User: The target is the THUMP domain of ribosomal RNA large subunit methyltransferase K/L from Photobacterium profundum, and the binder is a 70-residue minibinder.

Target sequence: TAYRCCLWTRISSRIIQVLSEFTVRDDMDLYLGAAAINWTEYFSNATRIVVDFNGTNREIRNSQYGAMKVKDAIVDRFTKADLRRPNIDREQPDLRIHMRLSGEKGVLGLDM

Starting binder, the first parent sequence: SIYEFKERLMRILKKLGYSKEEAEEYWNQLIQNYIEYFESKEEPSDEDYKNLYEFIDLGFKAIDRYEDLQ

This is the structural model for those sequences.
Amino acid sequence: TAYRCCLWTRISSRIIQVLSEFTVRDDMDLYLGAAAINWTEYFSNATRIVVDFNGTNREIRNSQYGAMKVKDAIVDRFTKADLRRPNIDREQPDLRIHMRLSGEKGVLGLDM
Amino acid sequence: SIYEFKERLMRILKKLGYSKEEAEEYWNQLIQNYIEYFESKEEPSDEDYKNLYEFIDLGFKAIDRYEDLQ
């Protein structure tokens, strides 16, 4: 079993399991950073997910676009592994994926 | 191959203004979890290698898209 990062952080009153921190200067960086995580080790394709993307920077000026790029990386991980993609459910997700972008620093994790 | 992925990525990072040191750090951070994972295992499984190569394939896809948009 792959060793998971156990770092936890508090943002306001929320607890986030941090999976990765990486530089985001453009959308290629964002995609690569997100795709480097083997998402299939954290949840199955039966899990309903939503990506909450917080913040913008000079290149990622739209958080909805940022959320889409993270979602694309997650979906691509599942399809590359020959699995059905997980469903996106904004109303009743089983799991929230949290991305915070501050300047060029991105923090990507699971909102438990 | 992972060699080819690294070479192509380094060229893009140089075009984006990364110094050689910044680009090496980028690479190390991108691949570091894989390196640490493999170093912690006595016998990495076929799935461990598959996970790495699946990421590398996605990496090429991302690089191809970047280059197509230039």

Structures and outcomes here are all computed: nothing is measured in a lab, and each effect is called from how a structure prediction model rates the interface. The first mutant carries Y26->F, in the binder's helix 2. What does losing one hydroxyl do?

Model: The mutant is far less likely to bind, by the model. In the parent sequence, Y26 packs against the target's D29 and hydrogen-bonds to it. F keeps the ring but cannot make that bond, which may be what hurts in this parent. The mutant is not placed with confidence, so its own contacts can't be read. The parent sequence stays as it is.

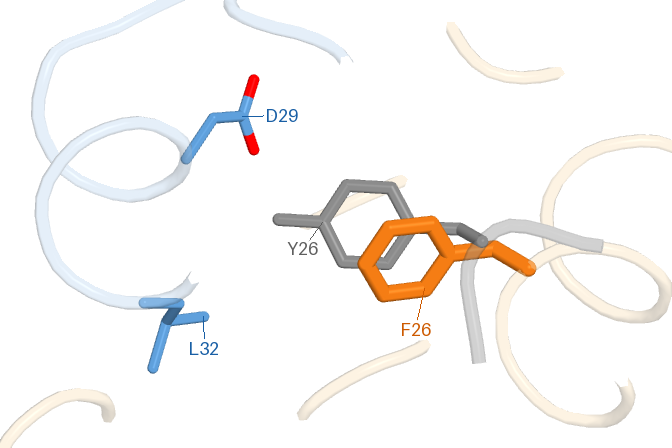
Binder swap Y26->F near the target's D29 and L32, with the old side chain in gray, the new one in orange and target residues in blue. Throughout, dashed lines are the polar contacts of just the one model drawn; some don't hold up in repeat predictions, and the text doesn't count them.

User: Next, further along helix 2, Y34->L + Y37->F. One swap removes a ring, the other only a hydroxyl. What happens?

Model: This double mutant is expected to be a much weaker binder, so the parent sequence is kept. There, Y34 packs on the target's A36 and hydrogen-bonds to that residue's backbone and to R77, while Y37 packs on T1 and A2 at the start of the target chain. L can't form Y34's hydrogen bonds, a likely part of the loss, but the two swaps come together and neither can be blamed alone.

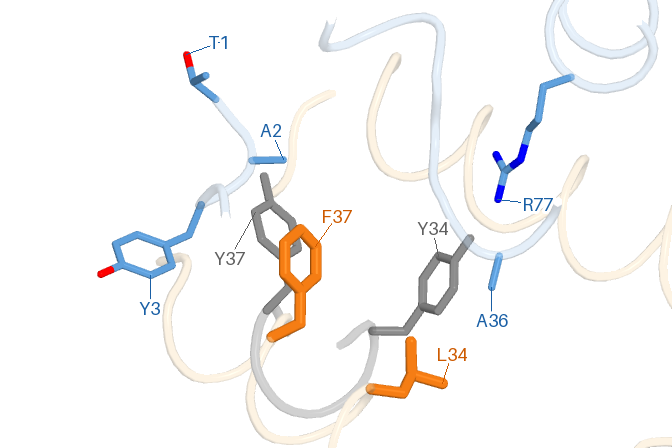
Binder swaps Y34->L and Y37->F, with the target's T1, A2, Y3, A36 and R77.

User: Now helix 3: N51->K. Does a longer, charged side chain suit that spot?

Model: By the model, binding becomes far less likely, and the swap is dropped. N51 packs on the target's N38 and hydrogen-bonds to both N38 and R77. K brings a positive charge close to R77, which is also positive, so repulsion is a reasonable inference. No reliable arrangement of the mutant is predicted to check it against.

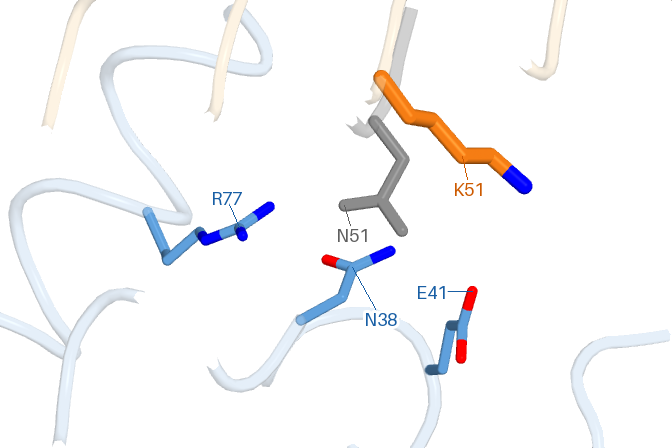
Binder swap N51->K beside the target's N38, E41 and R77.

User: What about N51->K + F55->L, which also trims the aromatic ring one turn along?

Model: Again the mutant is expected to bind much more weakly, and the parent sequence is unchanged. F55 packs on the target's A35 and A36, a greasy patch where L would still be greasy but smaller. Since N51->K does great harm by itself in the prediction, this result says little about F55->L.

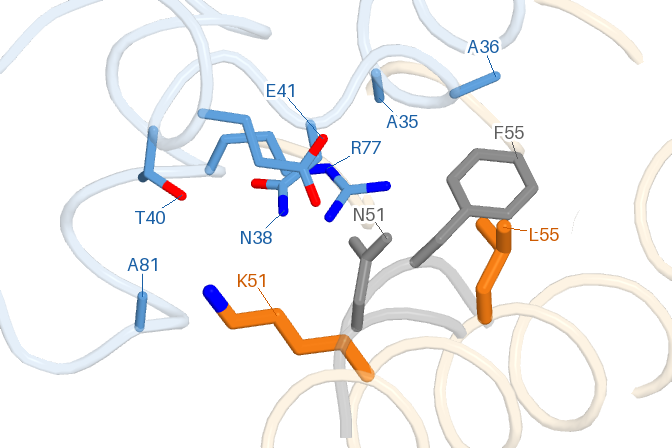
Binder swaps N51->K and F55->L, with the target's A35, A36, N38, T40, E41, R77 and A81.

User: Then E54->K, also in helix 3, which reverses a charge. How does it fare?

Model: It makes the design a far weaker binder, as predicted, and is not carried forward. E54 lies against the target's K80 and A81. Putting K there sets positive against positive at K80, the likeliest reason for the drop, though the mutant's pose is too uncertain to show it.

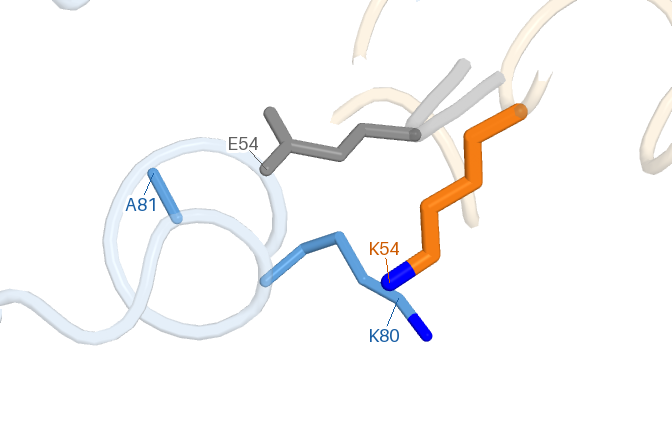
Binder swap E54->K beside the target's K80 and A81.

User: And E54->D, which keeps the charge but shortens the side chain?

Model: This mutant is more likely to bind, by the model, and becomes the new parent sequence. D54 still packs on the target's K80 but no longer on A81, and the binder's L58 also loses its packing on K80. The acid still suits a lysine neighbor, but with fewer contacts listed than before, the contacts don't explain the gain.

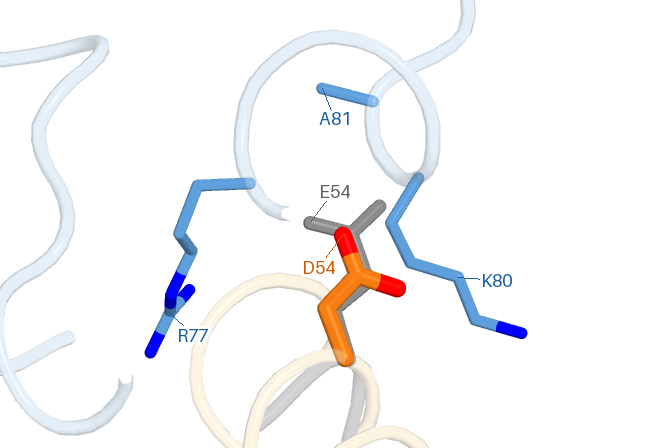
Binder swap E54->D, with the target's R77, K80 and A81.

User: On that parent, L9->T + L30->E puts polar side chains in helices 1 and 2. What is the effect?

Model: A much weaker binder is expected, so both swaps are left out. L9 has only slight contact with the target's M28 and L32, whereas L30 packs firmly on L32. A charged E facing a greasy leucine is a poor match and may account for much of the loss, but the pair is not separated here, and the mutant's position is unclear.

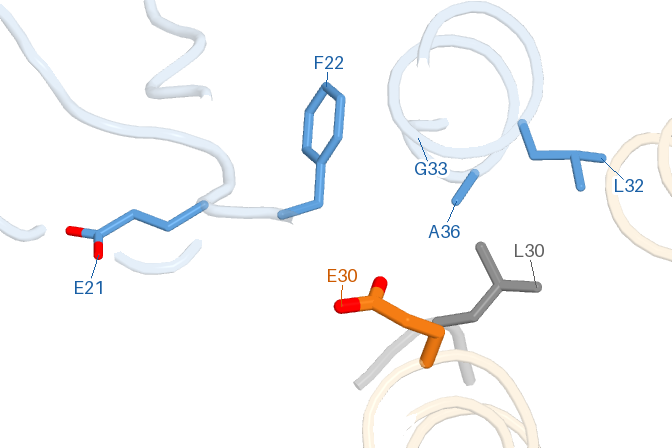
Binder swap L30->E, with the target's E21, F22, L32, G33 and A36.

User: Try L30->Y alone. It is bigger and aromatic, with a hydroxyl to offer. Does the site accept it?

Model: The model makes this mutant far less likely to bind, and L30 stays. Yet the contacts look richer: Y30 packs on the target's L32 and G33 and hydrogen-bonds to the backbone of D29. The binder's Y26 and Q29 also gain hydrogen bonds, to the backbones of D29 and T23. Only A62's packing on L32 is lost. These contacts don't explain the large drop; the extra bulk of Y may be poorly tolerated, but that is a guess.

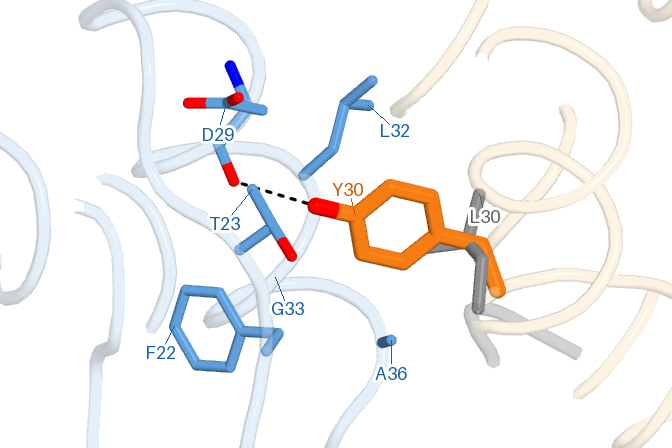
Binder swap L30->Y, with the target's F22, T23, D29, L32, G33 and A36.

User: Y37->E, near the end of helix 2, trades a ring for a charge. What changes?

Model: Hardly anything: the mutant is about as likely to bind as the parent sequence, by the model, and the parent is retained. In the current parent, Y37 only grazes the target's Y3, and E37 has no lasting contact with the target. With so little touching to begin with, there is little to lose.

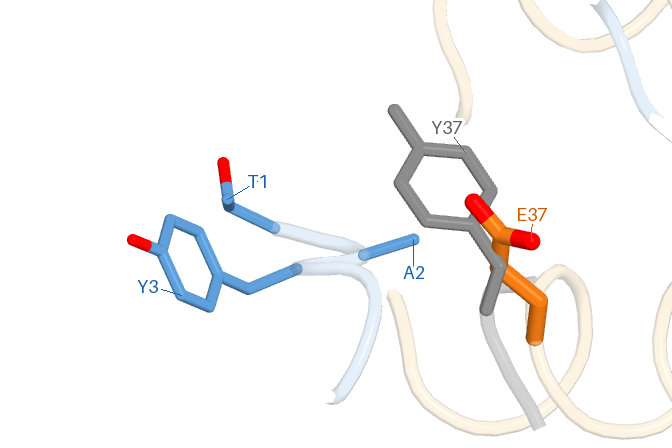
Binder swap Y37->E near the target's T1, A2 and Y3.

User: Y34->I changes that tyrosine on its own. Can a greasy, branched side chain stand in?

Model: It is expected to be a much weaker binder, and Y34 is kept. As before, Y34 packs on the target's A36 and bonds to its backbone and to R77. I is greasy enough to pack but has no group to hydrogen-bond with, which probably costs it. This time no second swap clouds the result.

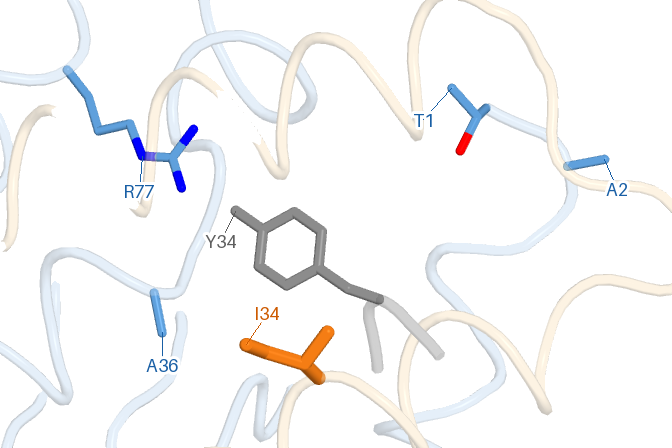
Binder swap Y34->I, with the target's T1, A2, A36 and R77.

User: Y34->E + D57->H gives position 34 an acid near R77, and takes one away in helix 3. What then?

Model: Binding is far less likely, by the model, and the parent sequence stands. E34 could in principle attract the target's R77, but it lacks tyrosine's ring. At the other site, D57 packs on the target's K80 and forms a salt bridge with it, which H is poorly suited to replace. Either change could be responsible, and no dependable pose separates them.

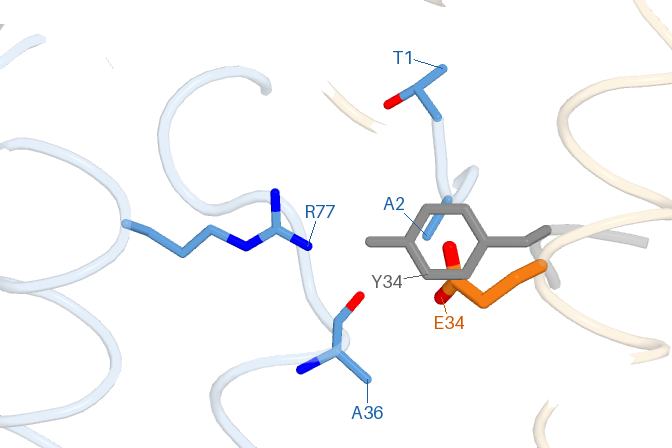
Binder swap Y34->E, with the target's T1, A2, A36 and R77.

User: Next comes L16->K, at the end of helix 1. Is a positive charge welcome there?

Model: It is: the mutant is expected to be a stronger binder and becomes the new parent sequence. L16 merely brushes the target's D26, while K16 forms salt bridges with D26 and D29. Opposite charges are the likely reason. Nearby, the binder's Y18 gains a hydrogen bond to D29, E22 a salt bridge with R25, and Q29 a hydrogen bond to the backbone of T23.

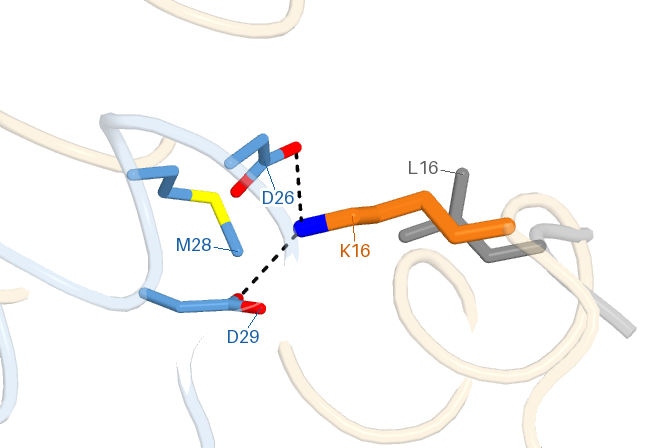
Binder swap L16->K, with the target's D26, M28 and D29.

User: On the K16 parent, K50->Y + D54->Q removes two charges from helix 3. Better or worse?

Model: Neither; the model rates it about equal to the parent, which is kept. K50's hydrogen bond to the backbone of the target's K80 goes, and Y50 only skims K80, A81 and D82. Q54, however, packs on K80 and A81 and hydrogen-bonds to K80's backbone, and L58 packs on K80 again. Losses and gains may offset each other, though the swaps aren't tested apart.

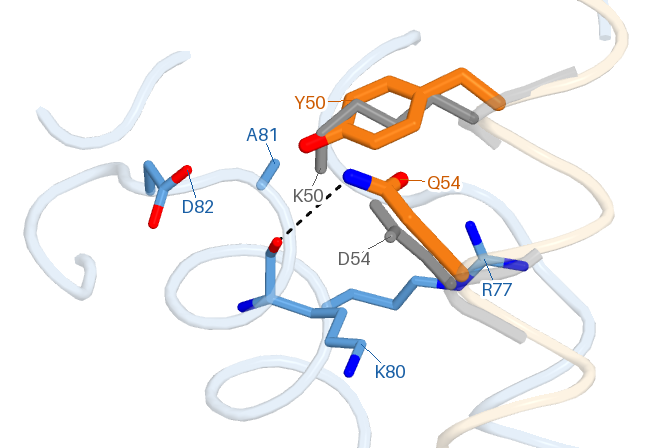
Binder swaps K50->Y and D54->Q, with the target's R77, K80, A81 and D82.

User: Q29->S shortens a polar side chain in helix 2. Does that matter?

Model: Not noticeably: predicted binding is about the same, and the parent keeps Q29. The hydrogen bond from Q29 to the backbone of the target's T23 disappears, while packing on F22 remains. That bond seems to add little in the model's view.

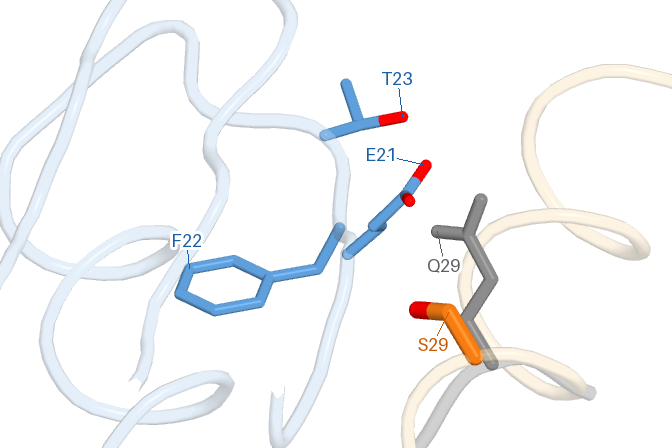
Binder swap Q29->S, with the target's E21, F22 and T23.

User: And Q29->T, slightly bulkier than S?

Model: The mutant is again on a par with the parent sequence, by the model, so nothing is carried forward. T29 also packs on the target's F22 without the bond to T23. Both swaps suggest that a small polar side chain is enough here.

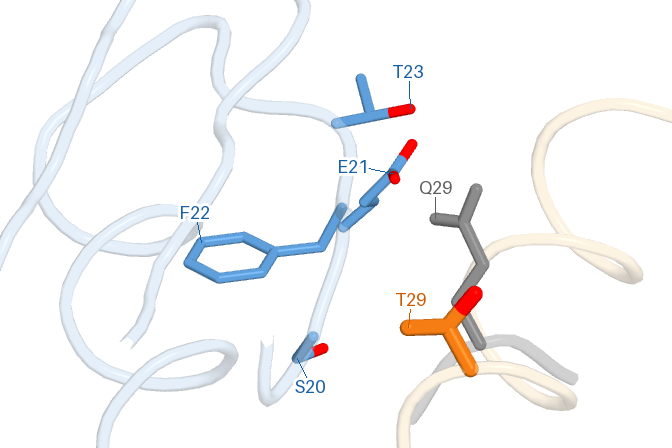
Binder swap Q29->T, with the target's S20, E21, F22 and T23.

User: Y26->F returns, now with K16 and D54 in the parent and paired with E36->I. What does the model say?

Model: It says the double mutant is more likely to bind, and this becomes the new parent sequence. F26 gives up the hydrogen bond to the target's D29 but packs on T23, D29 and L32. A62 loses its packing on L32, and position 36 has no steady target contact before or after. The contacts don't settle why Y26->F sits in a better design here after failing in the starting one: the parent has changed and E36->I comes with it, so neither swap earns the credit alone.

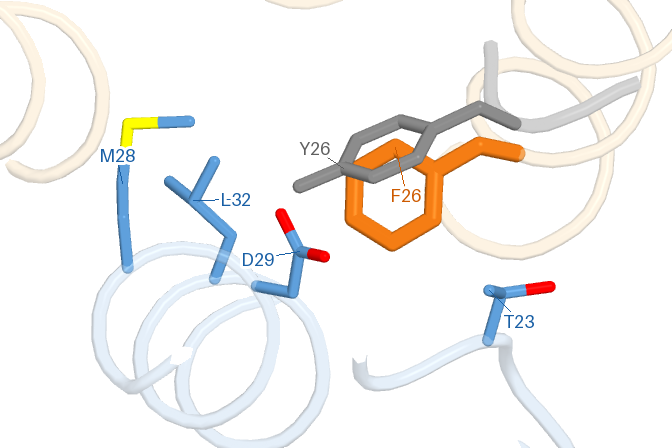
Binder swap Y26->F, with the target's T23, M28, D29 and L32.

User: N51->T keeps position 51 small and uncharged. How does it compare?

Model: It matches the parent sequence in predicted binding, and N51 remains. T51 loses the side chain's hydrogen bond to the target's N38 but still packs on it, and the binder's backbone at 51 still bonds to R77. Unlike K, T adds no positive charge near R77, which may be why it is tolerated.

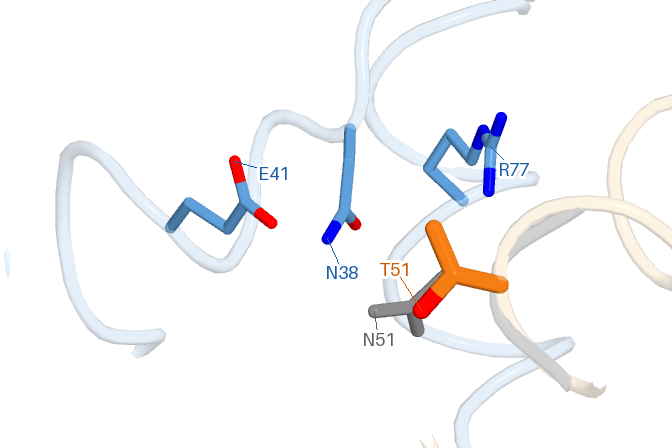
Binder swap N51->T, with the target's N38, E41 and R77.

User: L30->E + Y66->W pairs a new charge in helix 2 with a larger ring in helix 3. What results?

Model: A far weaker binder is expected, and the parent sequence is unchanged. L30 now packs on the target's L32 and A36, both greasy, so a charged E is again a poor fit. Y66 packs on M28. What W does there stays unknown, since the swaps arrive together and the mutant has no trustworthy pose.

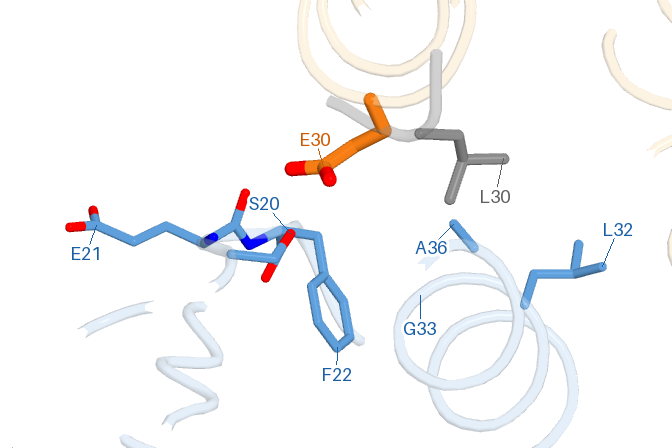
Binder swap L30->E, with the target's S20, E21, F22, L32, G33 and A36.

User: L58->N, in helix 3, replaces a greasy side chain with a smaller polar one. Does it hold?

Model: No, this mutant is much less likely to bind, by the model, and L58 stays. L58 packs on the target's D76 and R77, apparently covering the carbon-rich parts of these charged residues. N is smaller and polar, so it probably packs less well.

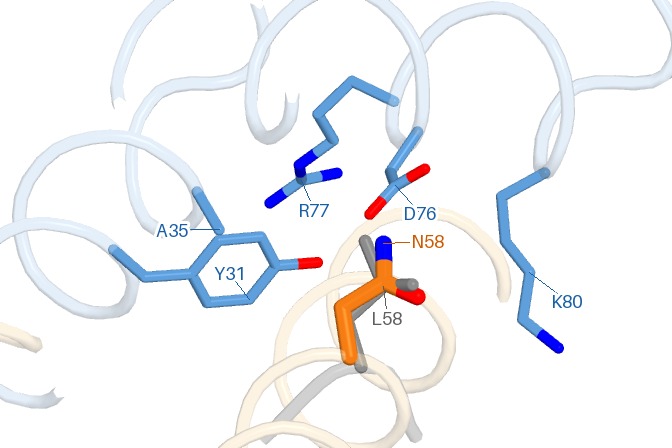
Binder swap L58->N, with the target's Y31, A35, D76, R77 and K80.

User: Which sequence is the best overall, and what does this target want from a binder?

Model: The best is the parent sequence as it now stands, with E54->D, L16->K, Y26->F and E36->I. It is expected to be a far stronger binder than the starting design.

Final binder: SIYEFKERLMRILKKKGYSKEEAEEFWNQLIQNYIIYFESKEEPSDEDYKNLYDFIDLGFKAIDRYEDLQ

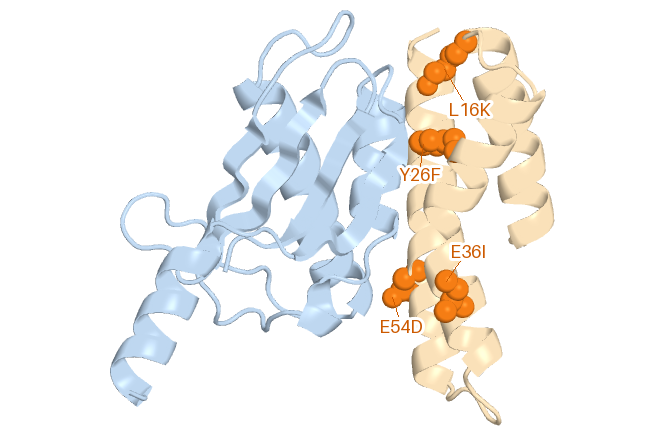
The whole final complex, with the target in pale blue, the binder in pale orange and the side chains that differ from the start as orange spheres.

The predictions favor a greasy center with charges matched around it. Position 30 wants leucine against the target's L32 and A36: Y fails alone, and E fails in both pairings. Position 58 also wants a greasy side chain, over D76 and R77. Position 34 wants tyrosine, whose ring and hydroxyl together serve A36 and R77; I fails alone, and L and E fail in pairs.

Around that center, K16 answers the acids D26 and D29. Near the basic R77 and K80, added positive charge is the thing to avoid: K fails at both 51 and 54. Position 51 accepts small, uncharged N or T, and 54 favors a short acid, though Q seems tolerable alongside K50->Y. D57 pairs well with K80 on paper, but its swap is never tested alone.

Positions 29 and 37 are forgiving, and F at 26 is favored only in the later parent, alongside I36. F55 and Y66 make sensible greasy contacts, with A35 and A36 and with M28, but their own importance remains open.